Designing a minibinder against thiamine diphosphokinase

Target, thiamine diphosphokinase from Bacillota (possibly one domain of it): MGIKSKKGILVGGGPINKGFLRKELESGYDLLMAVDGGGKPLYDLGYIPNIMLGDFDSLPLQYREFFADKGAELFTYQREKDWTDLELGMDLALSRKIEEIQVFGGLGGRLDHTLANLSLLYKAKLQKTEAIMIGSEQIVTFLAPKEHIIITPFLDGHFSLLPYSSIVKGVSIAGAKYPLRNVTIELGSTRGVHNEFIATPVEIQIDSGYLLLIVEGLKHWPGGREIFQRPPA

Starting binder, 80 residues: RRRRWRRFIFEAVKKAMKLFVEYLEDGDDDEESKEYFKKYIKLMKKHYKKELKEAKDDDEDKDLIKELLELADEYEEALN

The two are predicted to dock like this:
Amino acid sequence: MGIKSKKGILVGGGPINKGFLRKELESGYDLLMAVDGGGKPLYDLGYIPNIMLGDFDSLPLQYREFFADKGAELFTYQREKDWTDLELGMDLALSRKIEEIQVFGGLGGRLDHTLANLSLLYKAKLQKTEAIMIGSEQIVTFLAPKEHIIITPFLDGHFSLLPYSSIVKGVSIAGAKYPLRNVTIELGSTRGVHNEFIATPVEIQIDSGYLLLIVEGLKHWPGGREIFQRPPA
Amino acid sequence: RRRRWRRFIFEAVKKAMKLFVEYLEDGDDDEESKEYFKKYIKLMKKHYKKELKEAKDDDEDKDLIKELLELADEYEEALN
């Protein structure tokens, strides 16, 4: 192999942990996209996106002109209320063969928009693309069938597993306050919600189905995506 | 392949410690974060010292745990 995965960073208009964003920007990327109000944090941090996406009313003129002068492509869409701007951004990243996607500014605000944005991680996972969504103090991703994930140990904070399939089988959790050994979690069950870190690595695996993994309380964690490690198959 | 995953877990912990030290060394004078990291290292060392004591003489993980604890000592000293 020897070819690095193509990495994309999408920055939306919701709340952003600038420390996490700066860390991921400094690690490098193949695509940087400002979605709606996401241009402002990029401007503040001194980064020029490859792409600006949104309608004319959602992209302040000063950022559009500044970034366009620096070579950013502008993608404008007439809003028909059929899609979120983050969905359009995600679709564009996937069409560009981005293999790792990090989304900032997609959590918070209205509940319906947050839930819709979380489903975009599921869409990426179905297409075998690694995607995480990073909020102010939380990081969200999915577990797909046969996957194994390790969460960096924390002193504080908590995590939850939410089923995204009717039945999720073979769920195991080690290294957390409330361990599980090869259990089944059905859609509608709250089993797996609000587990706690005990300063040891947390190991999670599933056999079948999809789980939404939410890590919260990341006040003191300096890194972004490095909270999650996926051992090789 | 429990042992292969154990090595990966140890590497994840080492990476986390490195990230914290680099973050604090970049001139951030955040005492709350520094105290958080000191507490993290102390509890992590307690956990792995216990695991080391309980390991059998031929346990392959012993060298990895010792390496992890030595690195933790180095990072803990750097914070003082």

The modelled site was mostly loops. Binder helix 1 lay along the target's I150, P201, W221, P222 and E226, while helix 2 faced L155, A199, T200 and H220. Below, residues numbered above 80 are the target's, and the rest are the binder's unless stated. Nothing was tested at the bench, and all structures and binding effects are computed predictions.

Design 1. A12S/L19K/Y36K was predicted to bind more weakly than the starting binder and was dropped. L19 had rested on W221 and E226, and Y36 on L155 and H220, with a hydrogen bond to the L155 backbone. Lysines may suit these partly nonpolar surfaces poorly, but the variant could not be placed reliably enough to tell.

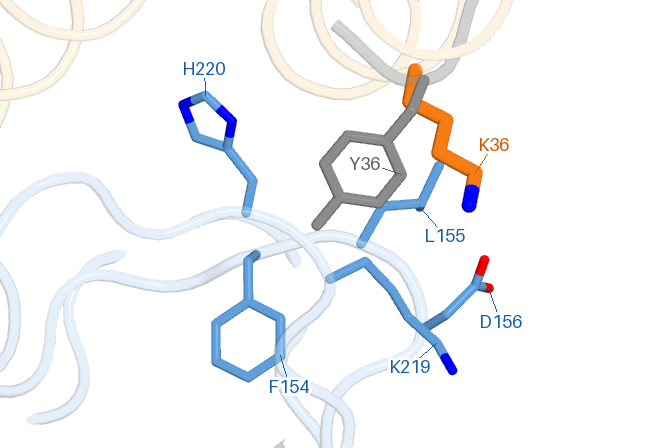
Y36K near target L155 and H220, with the old side chain gray, the new one orange and target residues blue. Dashes in these pictures mark polar contacts in a single prediction; the discussion ignores those that don't recur across predictions.

Design 2. Y36M/L43W gave a large predicted gain and became the current lead. Leucine 43 had reached only A199, whereas tryptophan covered P153, F154, L155, F197, I198 and A199. M36 gave up the backbone hydrogen bond but added F154 and D156. The broad indole ring was the likelier source of the gain, though neither substitution was tried alone.

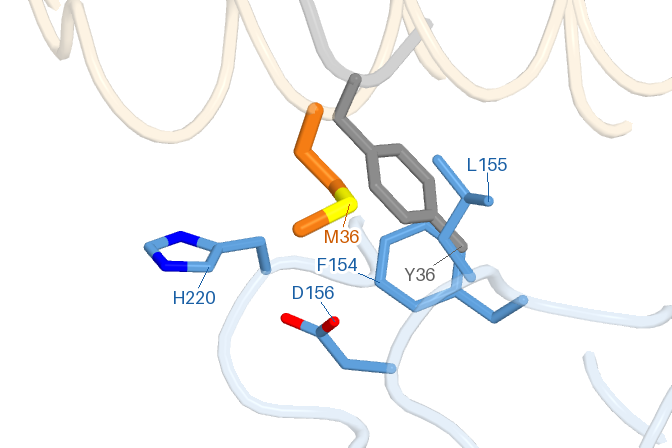
Y36M beside target F154, L155, D156 and H220.

Design 3. With A12I/F20Y/K39R, predicted affinity was higher, and all three were carried forward. Alanine 12 had only grazed the target, while isoleucine settled against I150, T152, P201 and Q229, apparently filling spare room. R39 stayed on L155 and added a salt bridge to D156. Y20 kept W221 and P222 but left F154.

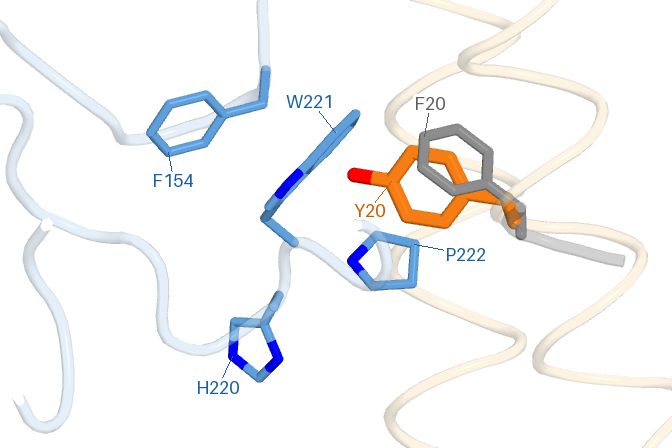
F20Y with target F154, H220, W221 and P222.

Design 4. A16E/E32A/H47D was predicted to be very harmful. Position 16 left W221 for T152 and H220, and A32 lost the glutamate's hydrogen bond to H220. D47 bonded to the backbone of A199 instead of I198 and lost T200. Crowding a carboxylate into the alanine's place may have displaced helix 1, since I12 also lost I150 and T152.

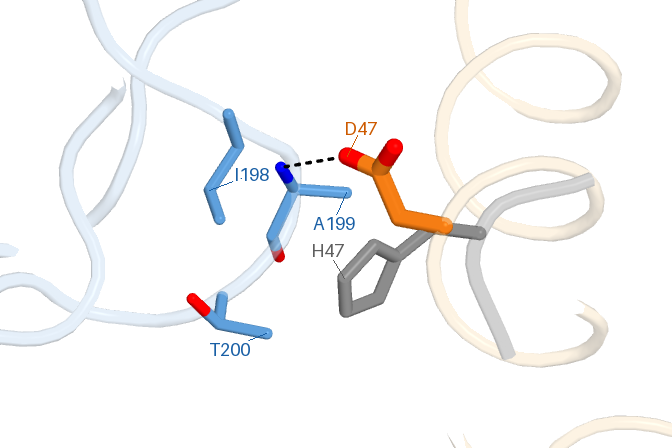
H47D beside target I198, A199 and T200.

Design 5. K15L/L19E/E32P left predicted affinity about unchanged, so the current lead stayed. L15 touched E226 without the former salt bridge, and P32 lost H220. E19 remained on W221 and paired with the target's K23, perhaps offsetting its closeness to the like-charged E226. Neither lost polar contact appeared essential.

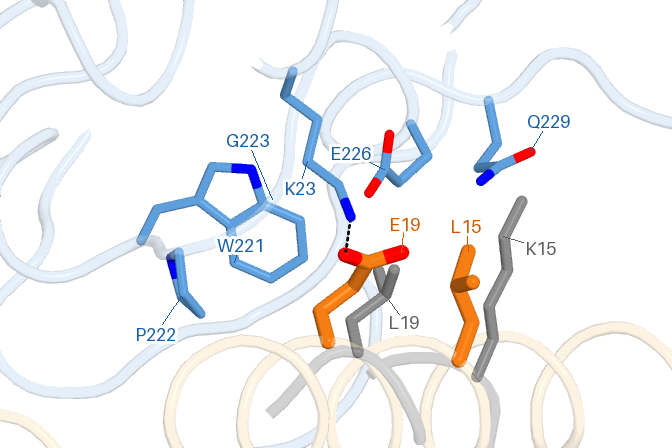
L19E and K15L near target K23, W221 and E226.

Design 6. I9R/H47S/Y48F was a poorer predicted binder. R9 kept P201 but lost E203, and S47 held the I198 backbone bond while losing A199 and T200. Without a hydroxyl, F48 could not bond to the A199 backbone. Thinner coverage of this loop plausibly contributed.

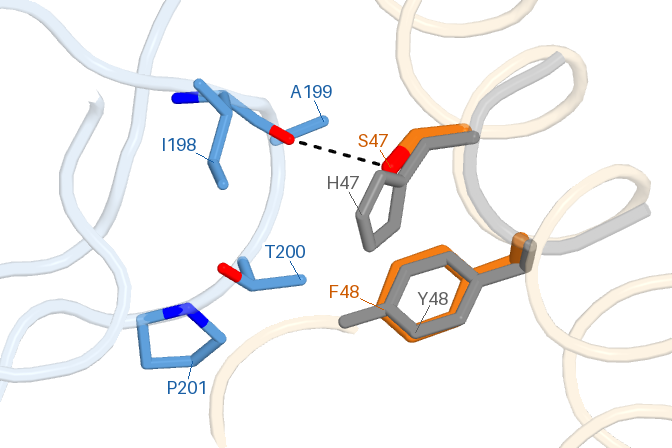
H47S and Y48F along target I198 to P201.

Design 7. I12V/K15N was predicted to be harmless, but brought no advantage and was not kept. Valine reached the same four residues as isoleucine, suggesting that either beta-branched side chain fitted. N15 replaced the salt bridge to E226 with a hydrogen bond.

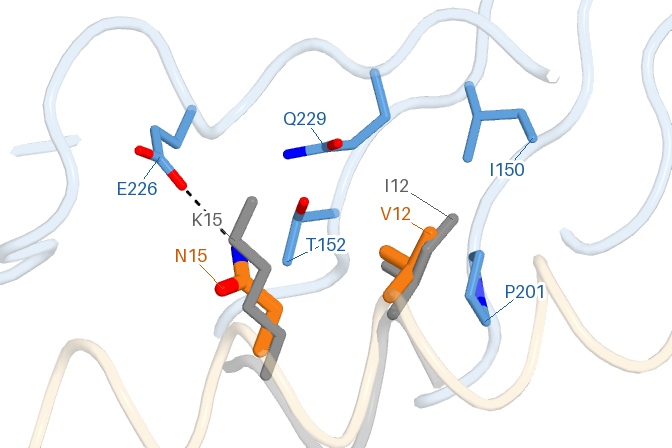
I12V and K15N with target I150, T152, P201, E226 and Q229.

Design 8. For I12K/L19P/Y20P, the predicted loss was large. K12 hydrogen-bonded to Q229 but abandoned I150, T152 and P201, and both prolines lost W221. Proline lacks the amide hydrogen that a helix needs, so two in succession probably distorted helix 1.

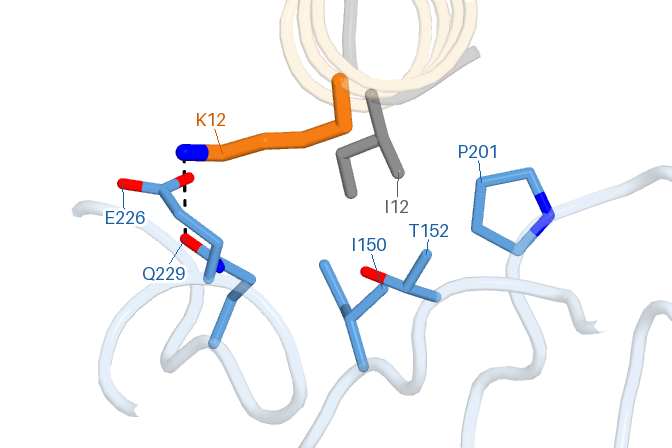
I12K near target I150, T152, P201 and Q229.

Design 9. F8G/K15A/Y20F was predicted to bind much more weakly. Glycine gave up the ring's contacts with I150 and R230 to P232, A15 lost E226, and F20 shifted from W221 and P222 to H220. Because position 15 had tolerated other substitutions and F20 had served in earlier leads, suspicion fell on glycine, which also destabilizes helices.

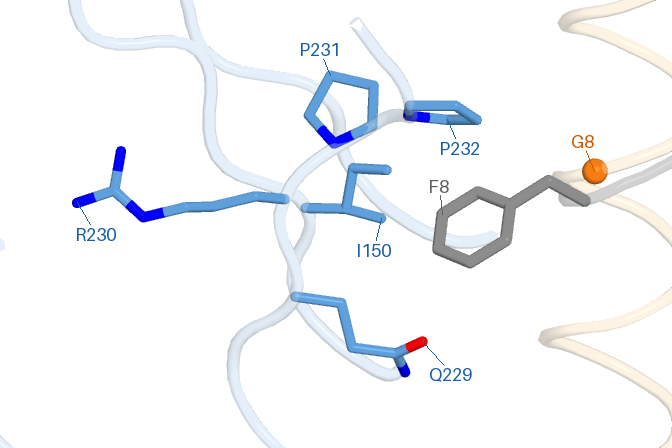
F8G beside target I150 and Q229 to P232.

Design 10. E32K/R39I lowered predicted affinity. K32 lost H220, and I39 kept L155 but could not pair with D156. Since design 5 had tolerated losing the position 32 contact, the missing salt bridge or the charge reversal seemed a likelier cause.

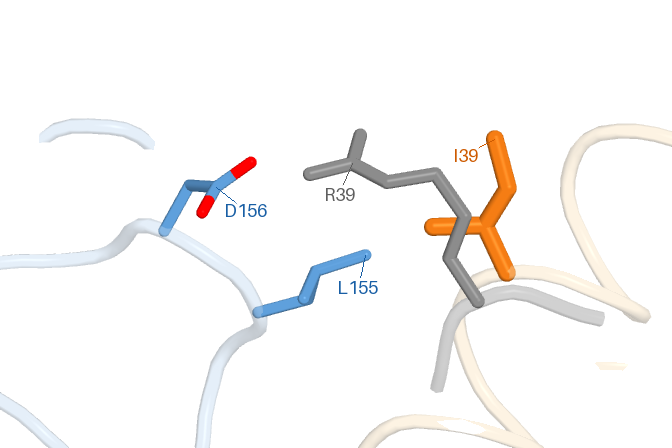
R39I with target L155 and D156.

Design 11. V13W/R39L/W43M made a far poorer predicted binder. It put a bulky ring where valine had met P201, removed the charge facing D156 and replaced the widely engaged tryptophan. Any of these could have mattered, and the model offered no dependable arrangement for reading new contacts.

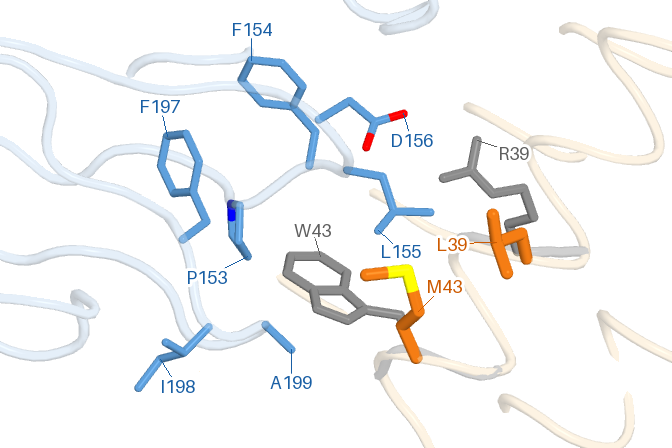
W43M and R39L, overlaid on the earlier design's pose, near target P153 to D156 and F197 to A199.

Design 12. Predicted affinity was much lower with I12L/Y23H/M36F. Leucine kept I150 and Q229 but missed T152 and P201, hinting that branching mattered as well as hydrophobicity. H23 left P222 for the target's K23, and F36 added K219 to L155 and H220. Elsewhere, A16 and L19 both came off W221.

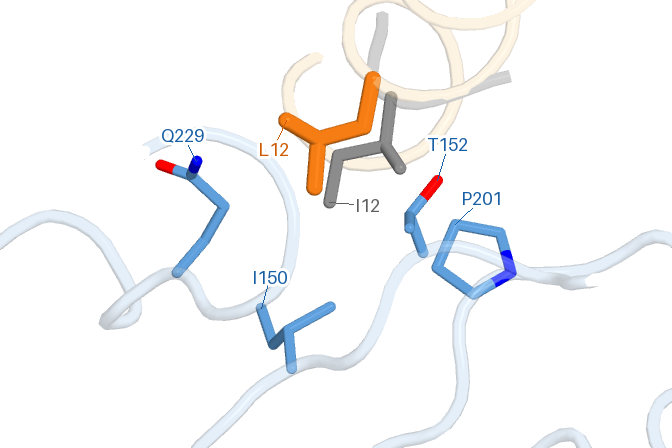
I12L among target I150, T152, P201 and Q229.

Design 13. F8L/M36Y/H47Y was predicted to bind more tightly and became the current lead. The restored Y36 regained its bond to the L155 backbone, and Y47 traded a backbone hydrogen bond for ring contact across I198, A199 and T200. R3 also engaged T200, P201 and E203. L8 retained only I150, so the contacts with R230 to P232 seemed dispensable.

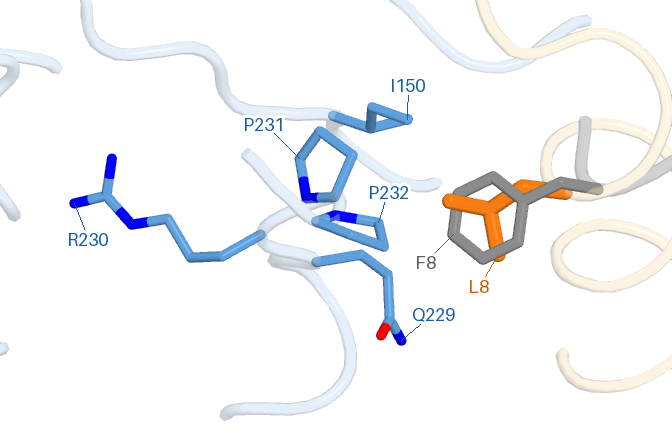
F8L beside target I150 and Q229 to P232.

Design 14. K15R/S33L was predicted to be neutral and was set aside. Both positions had only brushed the target. R15 now formed a salt bridge with E226 and L33 leaned on H220, but these added contacts did not translate into a predicted gain.

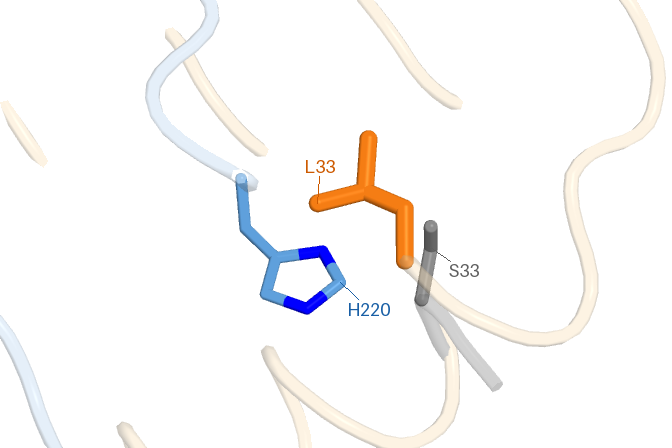
S33L next to target H220.

Design 15. V13N/W43Q brought a large predicted loss. N13 still touched P201, while Q43 kept L155, I198 and A199 but lost P153, F154 and F197. Glutamine probably covered this hydrophobic patch too poorly, although the polar asparagine may have shared responsibility.

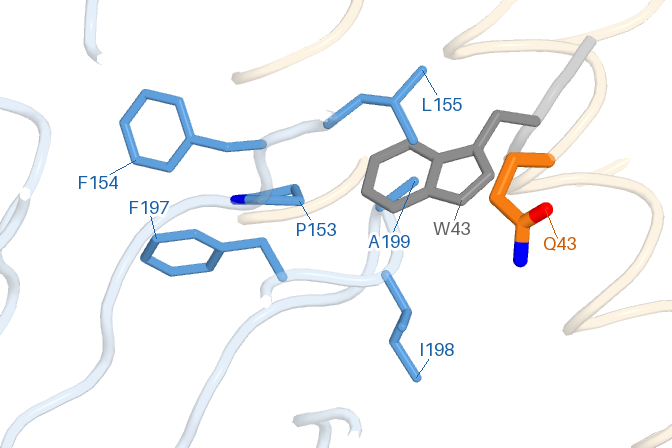
W43Q facing target P153 to L155 and F197 to A199.

Design 13 was the best overall, a far better predicted binder than the start, with a confidently modelled interface. Its net substitutions were F8L/A12I/F20Y/K39R/L43W/H47Y.

Final sequence: RRRRWRRLIFEIVKKAMKLYVEYLEDGDDDEESKEYFKRYIKWMKKYYKKELKEAKDDDEDKDLIKELLELADEYEEALN

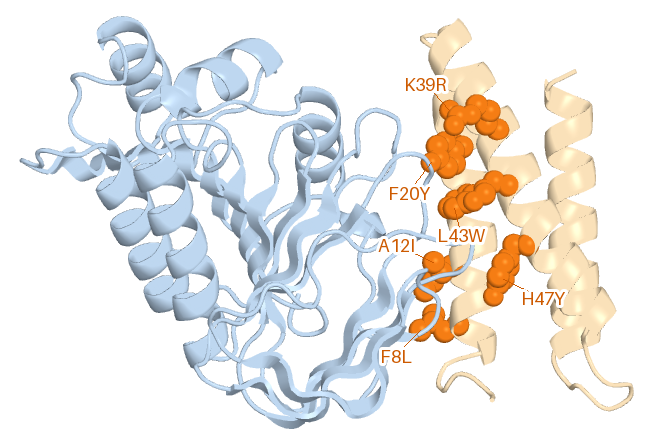
The final complex, with the target pale blue, the binder pale orange and side chains that differ from the start as orange spheres.

Every design combined substitutions, so preferences at single positions remain inferences. On helix 2, the predictions favor tryptophan at 43 over the P153 to L155 and F197 to A199 loops, arginine at 39 beside D156, and tyrosines at 36 and 47 against L155 and I198 to T200. Methionine also served at 36.

On helix 1, they favor isoleucine or valine at 12 between I150 and P201, a hydrophobic side chain at 8 on I150, and compact nonpolar residues at 13 and 16. Aromatic rings at 20 and 23 covered the W221 and P222 surface. Positions 15 and 33 appeared permissive. The predictions argue against proline or glycine within helix 1, charges at 12 or 16, and smaller side chains at 43.